Student: The target is a nucleoside 2-deoxyribosyltransferase from an unclassified Boseongicola, possibly just one domain of it: MTGLHVVEFEPIASESATHHFYLAGSFKDQDVLLDWAGELERMSGWKCTSRWLHEKVEKVDERVLANAAVECRDDLDRADVLVIIAKDSSTGGLWWEFGYAVGTGMPVVIWASPECGNPFPRLDLDPKADITWMNFVCGSRLQDQGAEGRSPKWTAEQTARRLEAIGRRLPPSGWNAVCLGDEVSLAT

The starting design is a 67-residue minibinder: MEEIFKIMALIYMFLAKEVAKAKRKLRESGGGSEEDKKEYEELKKRLSDFDKKWPKEMFKEYKKENS

A model of the two together, with the target as the first chain:
Amino acid sequence: MTGLHVVEFEPIASESATHHFYLAGSFKDQDVLLDWAGELERMSGWKCTSRWLHEKVEKVDERVLANAAVECRDDLDRADVLVIIAKDSSTGGLWWEFGYAVGTGMPVVIWASPECGNPFPRLDLDPKADITWMNFVCGSRLQDQGAEGRSPKWTAEQTARRLEAIGRRLPPSGWNAVCLGDEVSLAT
Amino acid sequence: MEEIFKIMALIYMFLAKEVAKAKRKLRESGGGSEEDKKEYEELKKRLSDFDKKWPKEMFKEYKKENS
Repeated sequence: MTGLHVVEFEPIASESATHHFYLAGSFKDQDVLLDWAGELERMSGWKCTSRWLHEKVEKVDERVLANAAVECRDDLDRADVLVIIAKDSSTGGLWWEFGYAVGTGMPVVIWASPECGNPFPRLDLDPKADITWMNFVCGSRLQDQGAEGRSPKWTAEQTARRLEAIGRRLPPSGWNAVCLGDEVSLAT
Repeated sequence: MEEIFKIMALIYMFLAKEVAKAKRKLRESGGGSEEDKKEYEELKKRLSDFDKKWPKEMFKEYKKENS
């Protein structure tokens, strides 16, 4: 054990520090969010874990949703940061992922419009929770961001800058590996 | 947003917090006692059981939005 860690000192390798984000949003926005996730990957160097972005479901029933819930939970567990695009009030499900991330201490970057509502009064949140609230210019916020500031590319760029800042303070193995990942304890 | 989703999200947040605490306890103790391992597995099971409740509520909302 001890000789092995000396020979293979890899904490400086950038590939071992590759980070992942999980993108949560409304299923009705799937195609737009898939493109947006691609932009964020290119700009940040991070990888998106959200398999739901690539899955087409023509008939929705309870079994399909149950399988999706398991899949999304696994994808979230593989991520280092939860990224939320909450454009309207149409999905209560994304707040499930928000609650999970806040509860486990996963950093959250959230773009929320006033219309989506925040189901968590600030008194219910851990004051040390790592949440970055971004201005989402749906509705009344447009004038604050300018026309070019609203583009999907611009929002991906701002998110990538935030991910870069978060990444500098993450452990080398990533947040998920420390908190909920496959990190192996060698104790008995 | 339906009040049921808010309540479920709060419960889920507390369950996730307890799972994370139990995981940290195991890690900090180098694997922990058998009791600590059992507590962690119990909490993970409760979280997993709660995951089964989300699809039912999501399906109800899906039907409302598409009816």

How does it sit?

Tutor: It presents two helices. The first lays F5, A9, Y12, M13 and A16 along the target's G92 to G103 stretch. The second reaches target V60 to R73, with binder D51 forming a salt bridge to R73. All structures and binding outcomes here are computed predictions, not measurements.

Student: What does K56N do in the first trial?

Tutor: It is predicted to bind worse. Binder K56, on helix 2, lies against target E62, and the variant has no reliable pose. Asparagine may lack the reach and charge to suit that acidic neighbor.

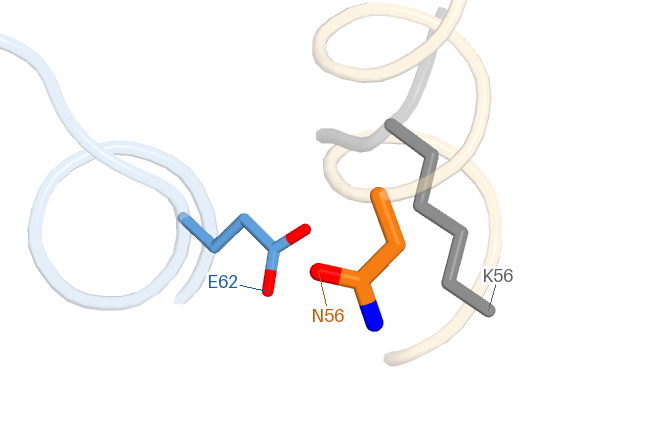
K56N beside target E62, with the old side chain gray, the new one orange and target residues blue. In every panel, a dashed line is a polar contact in that particular model; the text goes by what most predictions agree on, which may be fewer bonds.

Student: And W54F, on the same helix?

Tutor: Predicted affinity decreases. Binder W54 rests on target W96. The variant cannot be placed with confidence, but a smaller ring plausibly covers less of that tryptophan.

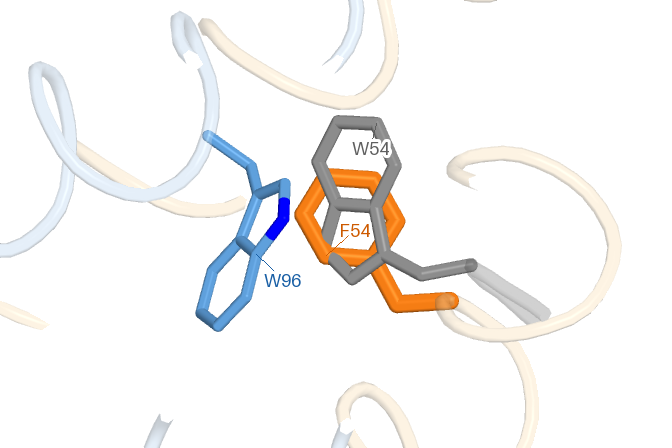
W54F with target W96.

Student: What about M13F, on helix 1?

Tutor: It ranks lower. The binder's flexible methionine fits against target G99 and V102, where a rigid ring may be awkward, though the new pose is uncertain.

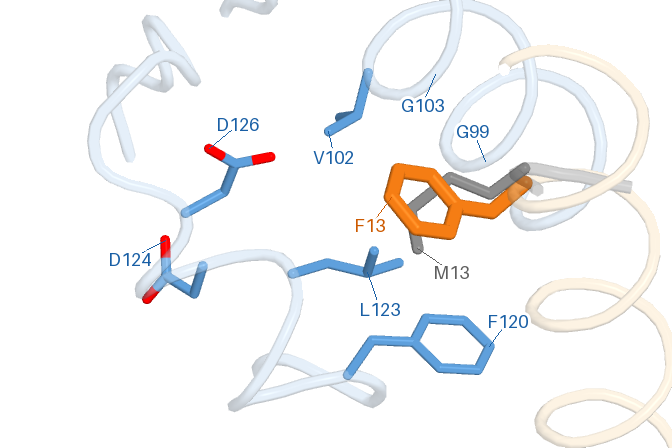
M13F among target G99, V102, F120 and L123.

Student: How does Y12F fare?

Tutor: It is predicted to be very damaging. Binder Y12 hydrogen-bonds to target R73 and W96 and presses against W96 and Y100. No dependable pose emerges with phenylalanine, which keeps the ring's bulk without the hydroxyl that may help accommodate it.

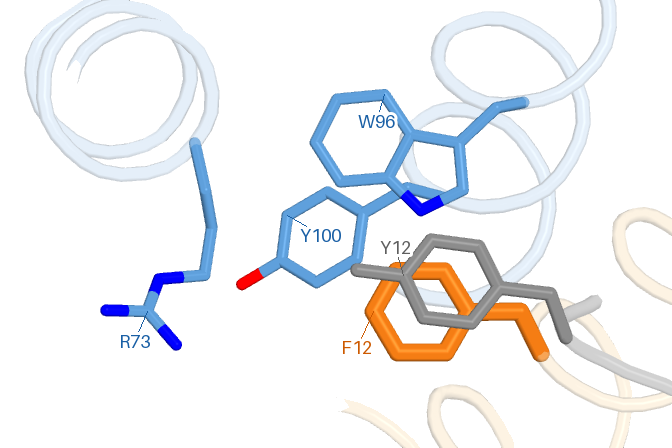
Y12F with target R73, W96 and Y100.

Student: And G30L, in the binder's loop?

Tutor: Predicted affinity drops sharply, and the pose becomes uncertain. G30 has no steady contact with the target, so contacts don't explain this. The turn may need glycine's flexibility.

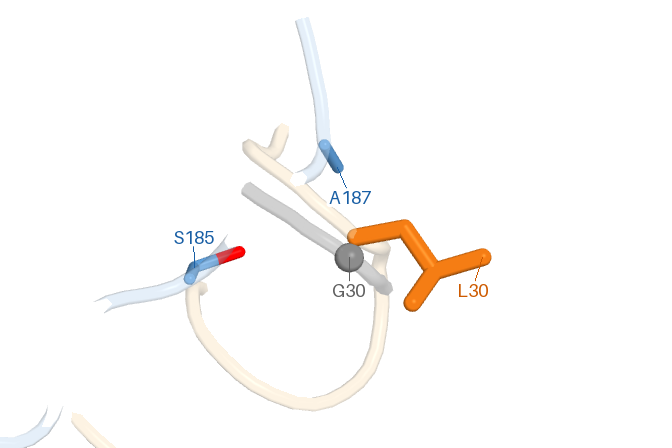
G30L, overlaid on the earlier pose, near target S185 and A187.

Student: What happens with F5Q?

Tutor: It is computed to be unfavorable, with no trustworthy placement. Binder F5 lies over target G92. Glycine leaves the backbone exposed, and a flat ring probably covers it better than a polar chain.

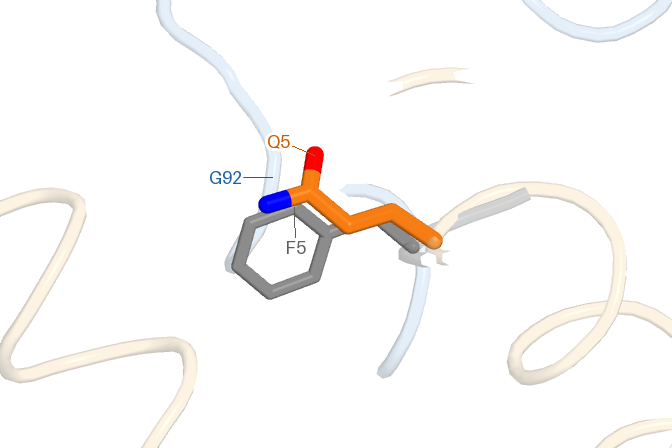
F5Q with target G92.

Student: And A9E, a turn further along?

Tutor: It is predicted to bind far worse. Binder A9 tucks against target W95 and F120. The variant's position is unresolved, but glutamate would presumably force bulk and charge into a tight, nonpolar spot.

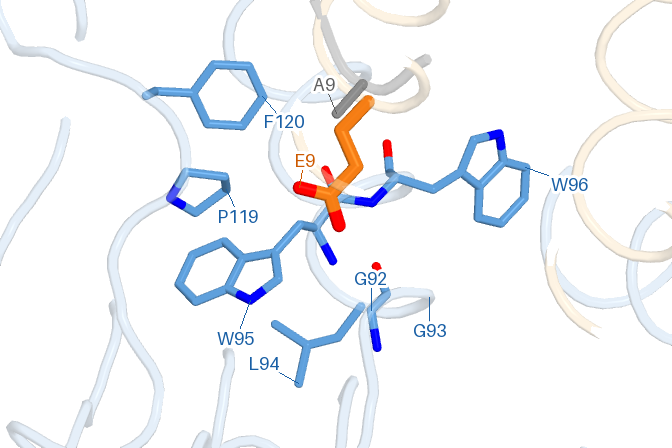
A9E, overlaid on the earlier pose, near target W95, W96 and F120.

Student: What does F5T give?

Tutor: A lower rank, and no settled pose. Like glutamine, threonine probably cannot replace the binder ring's cover over target G92.

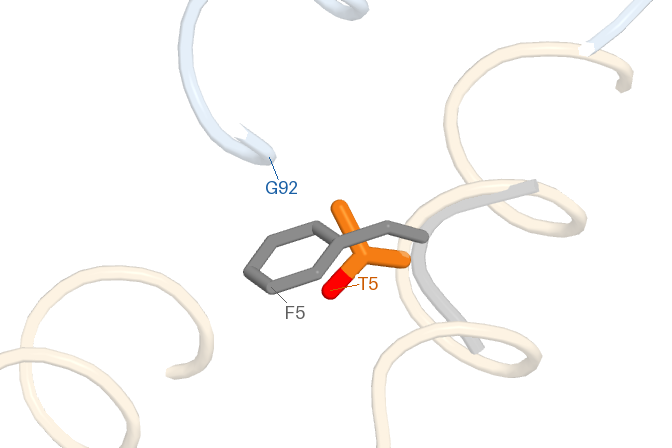
F5T with target G92.

Student: How about K23E together with F59Y?

Tutor: The pair is computed to be strongly unfavorable. Binder K23, on helix 1, only grazes target C179 to G181, while F59, on helix 2, lies along V60, D61, E62 and L65. With two changes and an uncertain pose, neither can be singled out.

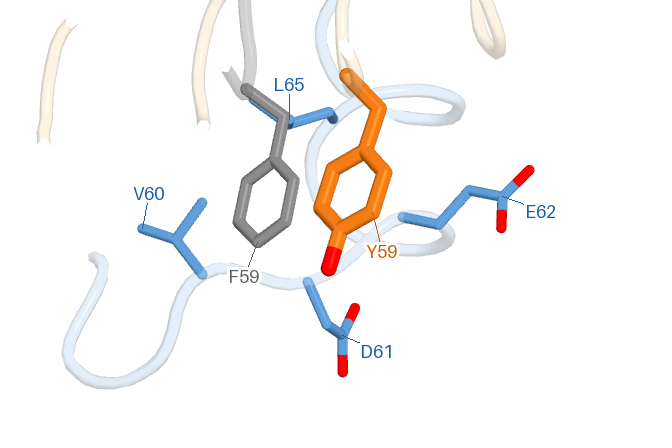
F59Y with target V60, D61, E62 and L65.

Student: And M1H with Y12D?

Tutor: Predicted affinity falls steeply, and no clear pose remains. Binder M1, at the chain's tip, has no lasting target contact. Aspartate at 12 would put a charge against target W96 and Y100, making it the likelier cause, though it is not isolated.

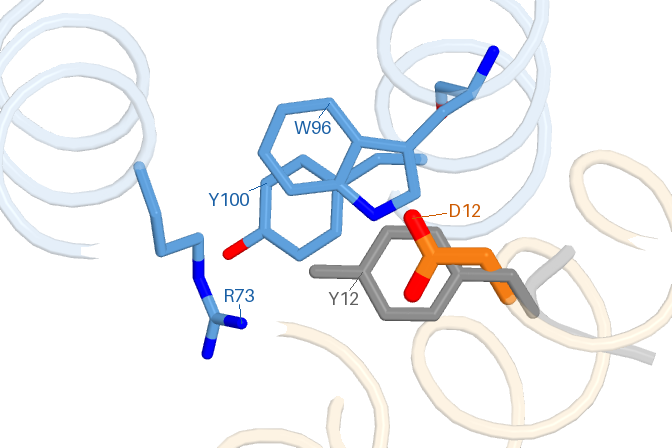
Y12D, overlaid on the earlier pose, with target R73, W96 and Y100.

Student: What about Y12L?

Tutor: It is predicted to be highly advantageous, and replaces the start as the working design. Leucine gives up the hydrogen bonds but still meets target W96 and Y100. The pose shifts: binder W54 gains target G92, while binder L47 leaves R73 and Y100. Since phenylalanine also lacks the hydroxyl yet fares badly, the gain probably comes from a smaller nonpolar shape that lets the helices reseat.

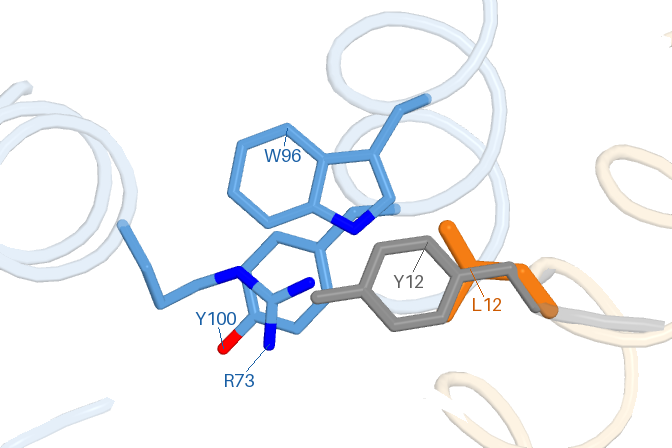
Y12L with target R73, W96 and Y100.

Student: What do P55A and F59Y do on that background?

Tutor: Predicted affinity increases, and both join the working design. Binder A55 keeps proline's contacts with target L65 and A66. Y59 retains target D61, E62 and L65 and adds V60. Binder L47 regains target R73, and W54 hydrogen-bonds to the G92 backbone. Alanine may relax helix 2, but the credit can't be divided. F59Y evidently does not spoil every combination.

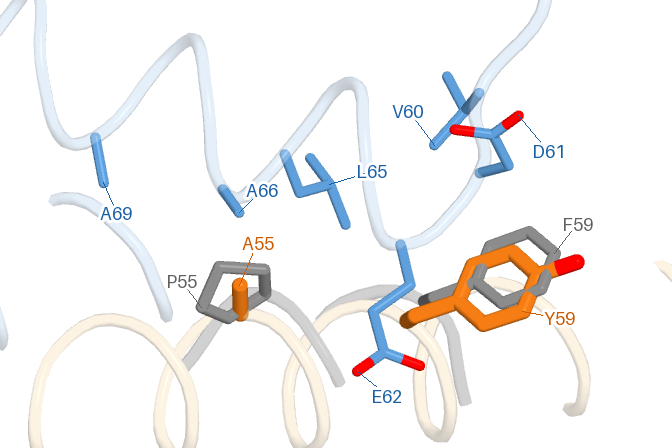
P55A and F59Y along target V60, E62, L65 and A66.

Student: And K6R, on helix 1?

Tutor: It is predicted to bind better and is carried forward. Lysine touches target P119, whereas arginine lies against W95 and R122 and hydrogen-bonds to the R122 backbone. That brings like charges close, but binder E3 gains a salt bridge to R122, which may compensate. Binder M58 also reaches target L65, while K17 loses G103.

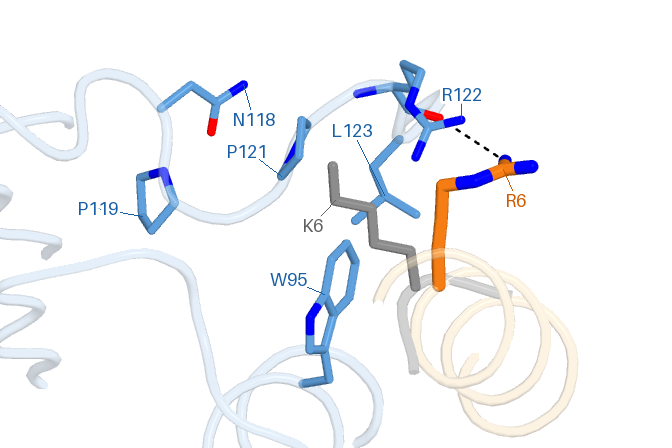
K6R with target W95, P119 and R122.

Student: How does L12I compare?

Tutor: It ranks below the working design. Isoleucine keeps target W96 and Y100 but loses G99. Binder K17 and L47 pick up target G103 and Y100, while M58 loses L65. Branching next to the backbone seems to fit less well than leucine's shape.

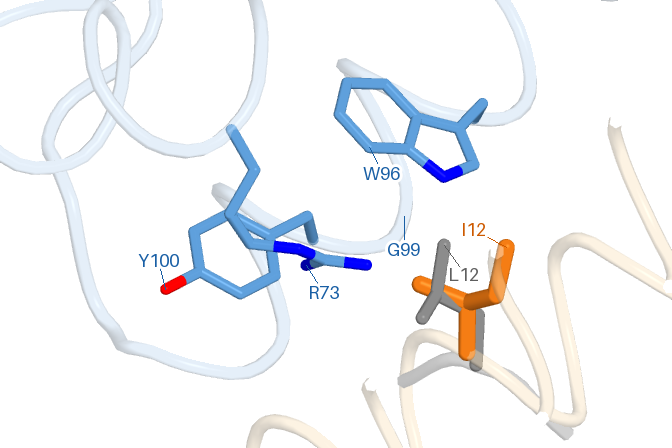
L12I with target W96, G99 and Y100.

Student: What of F5K with L47Q?

Tutor: Together they are predicted to be very damaging. Binder K5 still touches target G92 and W95, and Q47 still touches R73, although M58 loses L65. Polar chains probably make poorer contacts at the same sites. That agrees with the other replacements of F5, but L47Q may contribute.

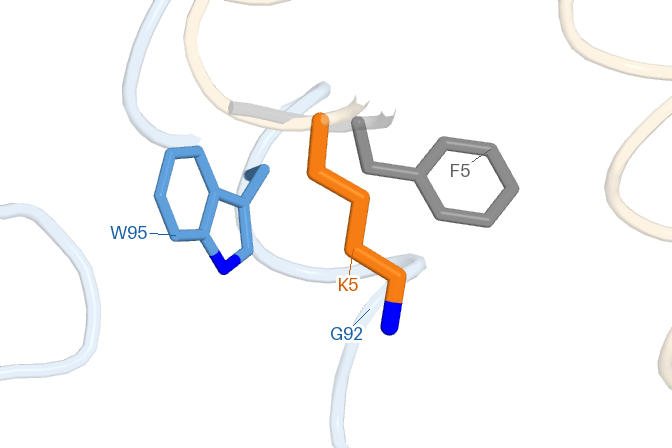
F5K with target G92 and W95.

Student: And K17V with R27N, both on helix 1?

Tutor: They rank far lower, with no reliable pose. Binder K17 only brushes target G103, and R27 is marginally near W175 and E183, so contacts explain little. Both new residues favor helices less, which might matter.

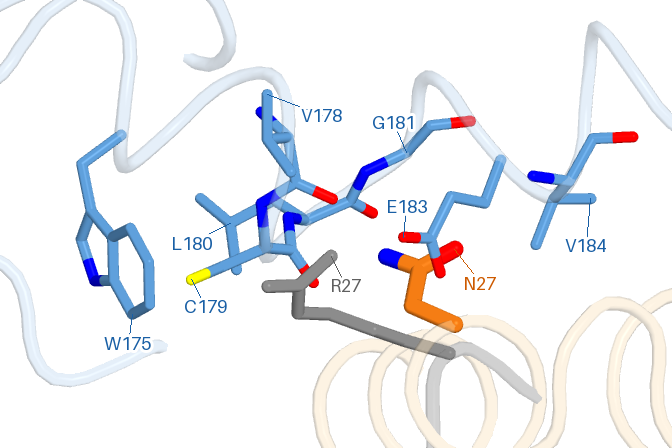
R27N, overlaid on the earlier pose, near target W175, E183 and V184.

Student: What does L26G do?

Tutor: It is computed to be unfavorable. Neither residue holds a steady target contact, though binder M58 loses target L65. Glycine may loosen helix 1, an indirect effect the contacts cannot confirm.

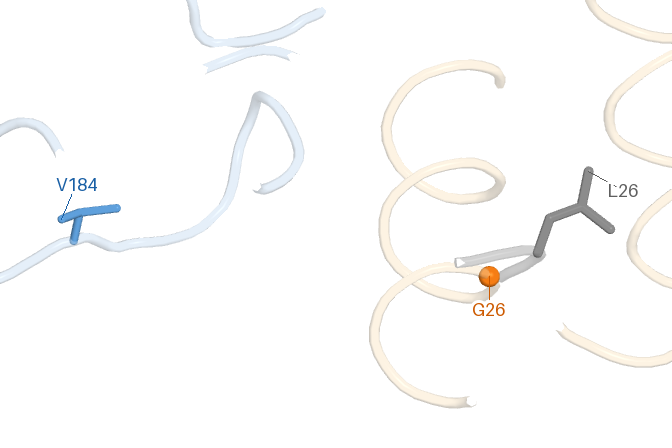
L26G near target V184.

Student: So which design is best overall?

Tutor: The one carrying K6R, Y12L, P55A and F59Y, which has a confidently modeled interface and is predicted to bind far better than the start: MEEIFRIMALILMFLAKEVAKAKRKLRESGGGSEEDKKEYEELKKRLSDFDKKWAKEMYKEYKKENS

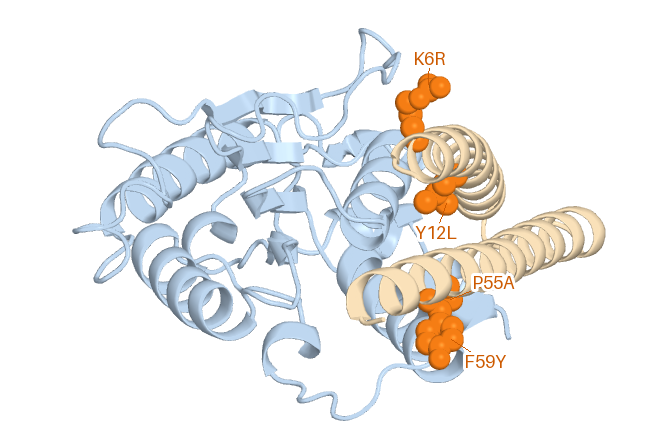
The final complex, with the target pale blue, the binder pale orange and side chains differing from the start as orange spheres.

Student: What does this target want from a binder?

Tutor: The predictions favor close, mostly nonpolar cover of the target's G92 to G103 helix. On the binder, that means a ring at 5, a small residue at 9, leucine at 12, flexible methionine at 13 and tryptophan at 54. Binder A55, M58 and Y59 cover target L65. Charged partners surround this core: binder E3 and R6 at target R122, D51 at R73, and K56 by E62.

The predictions disfavor polar residues at binder position 5, charge at 9, and phenylalanine at 12, 13 or 54. They also warn against glycine at 26 and leucine at 30, where the binder's own shape may matter more than any contact.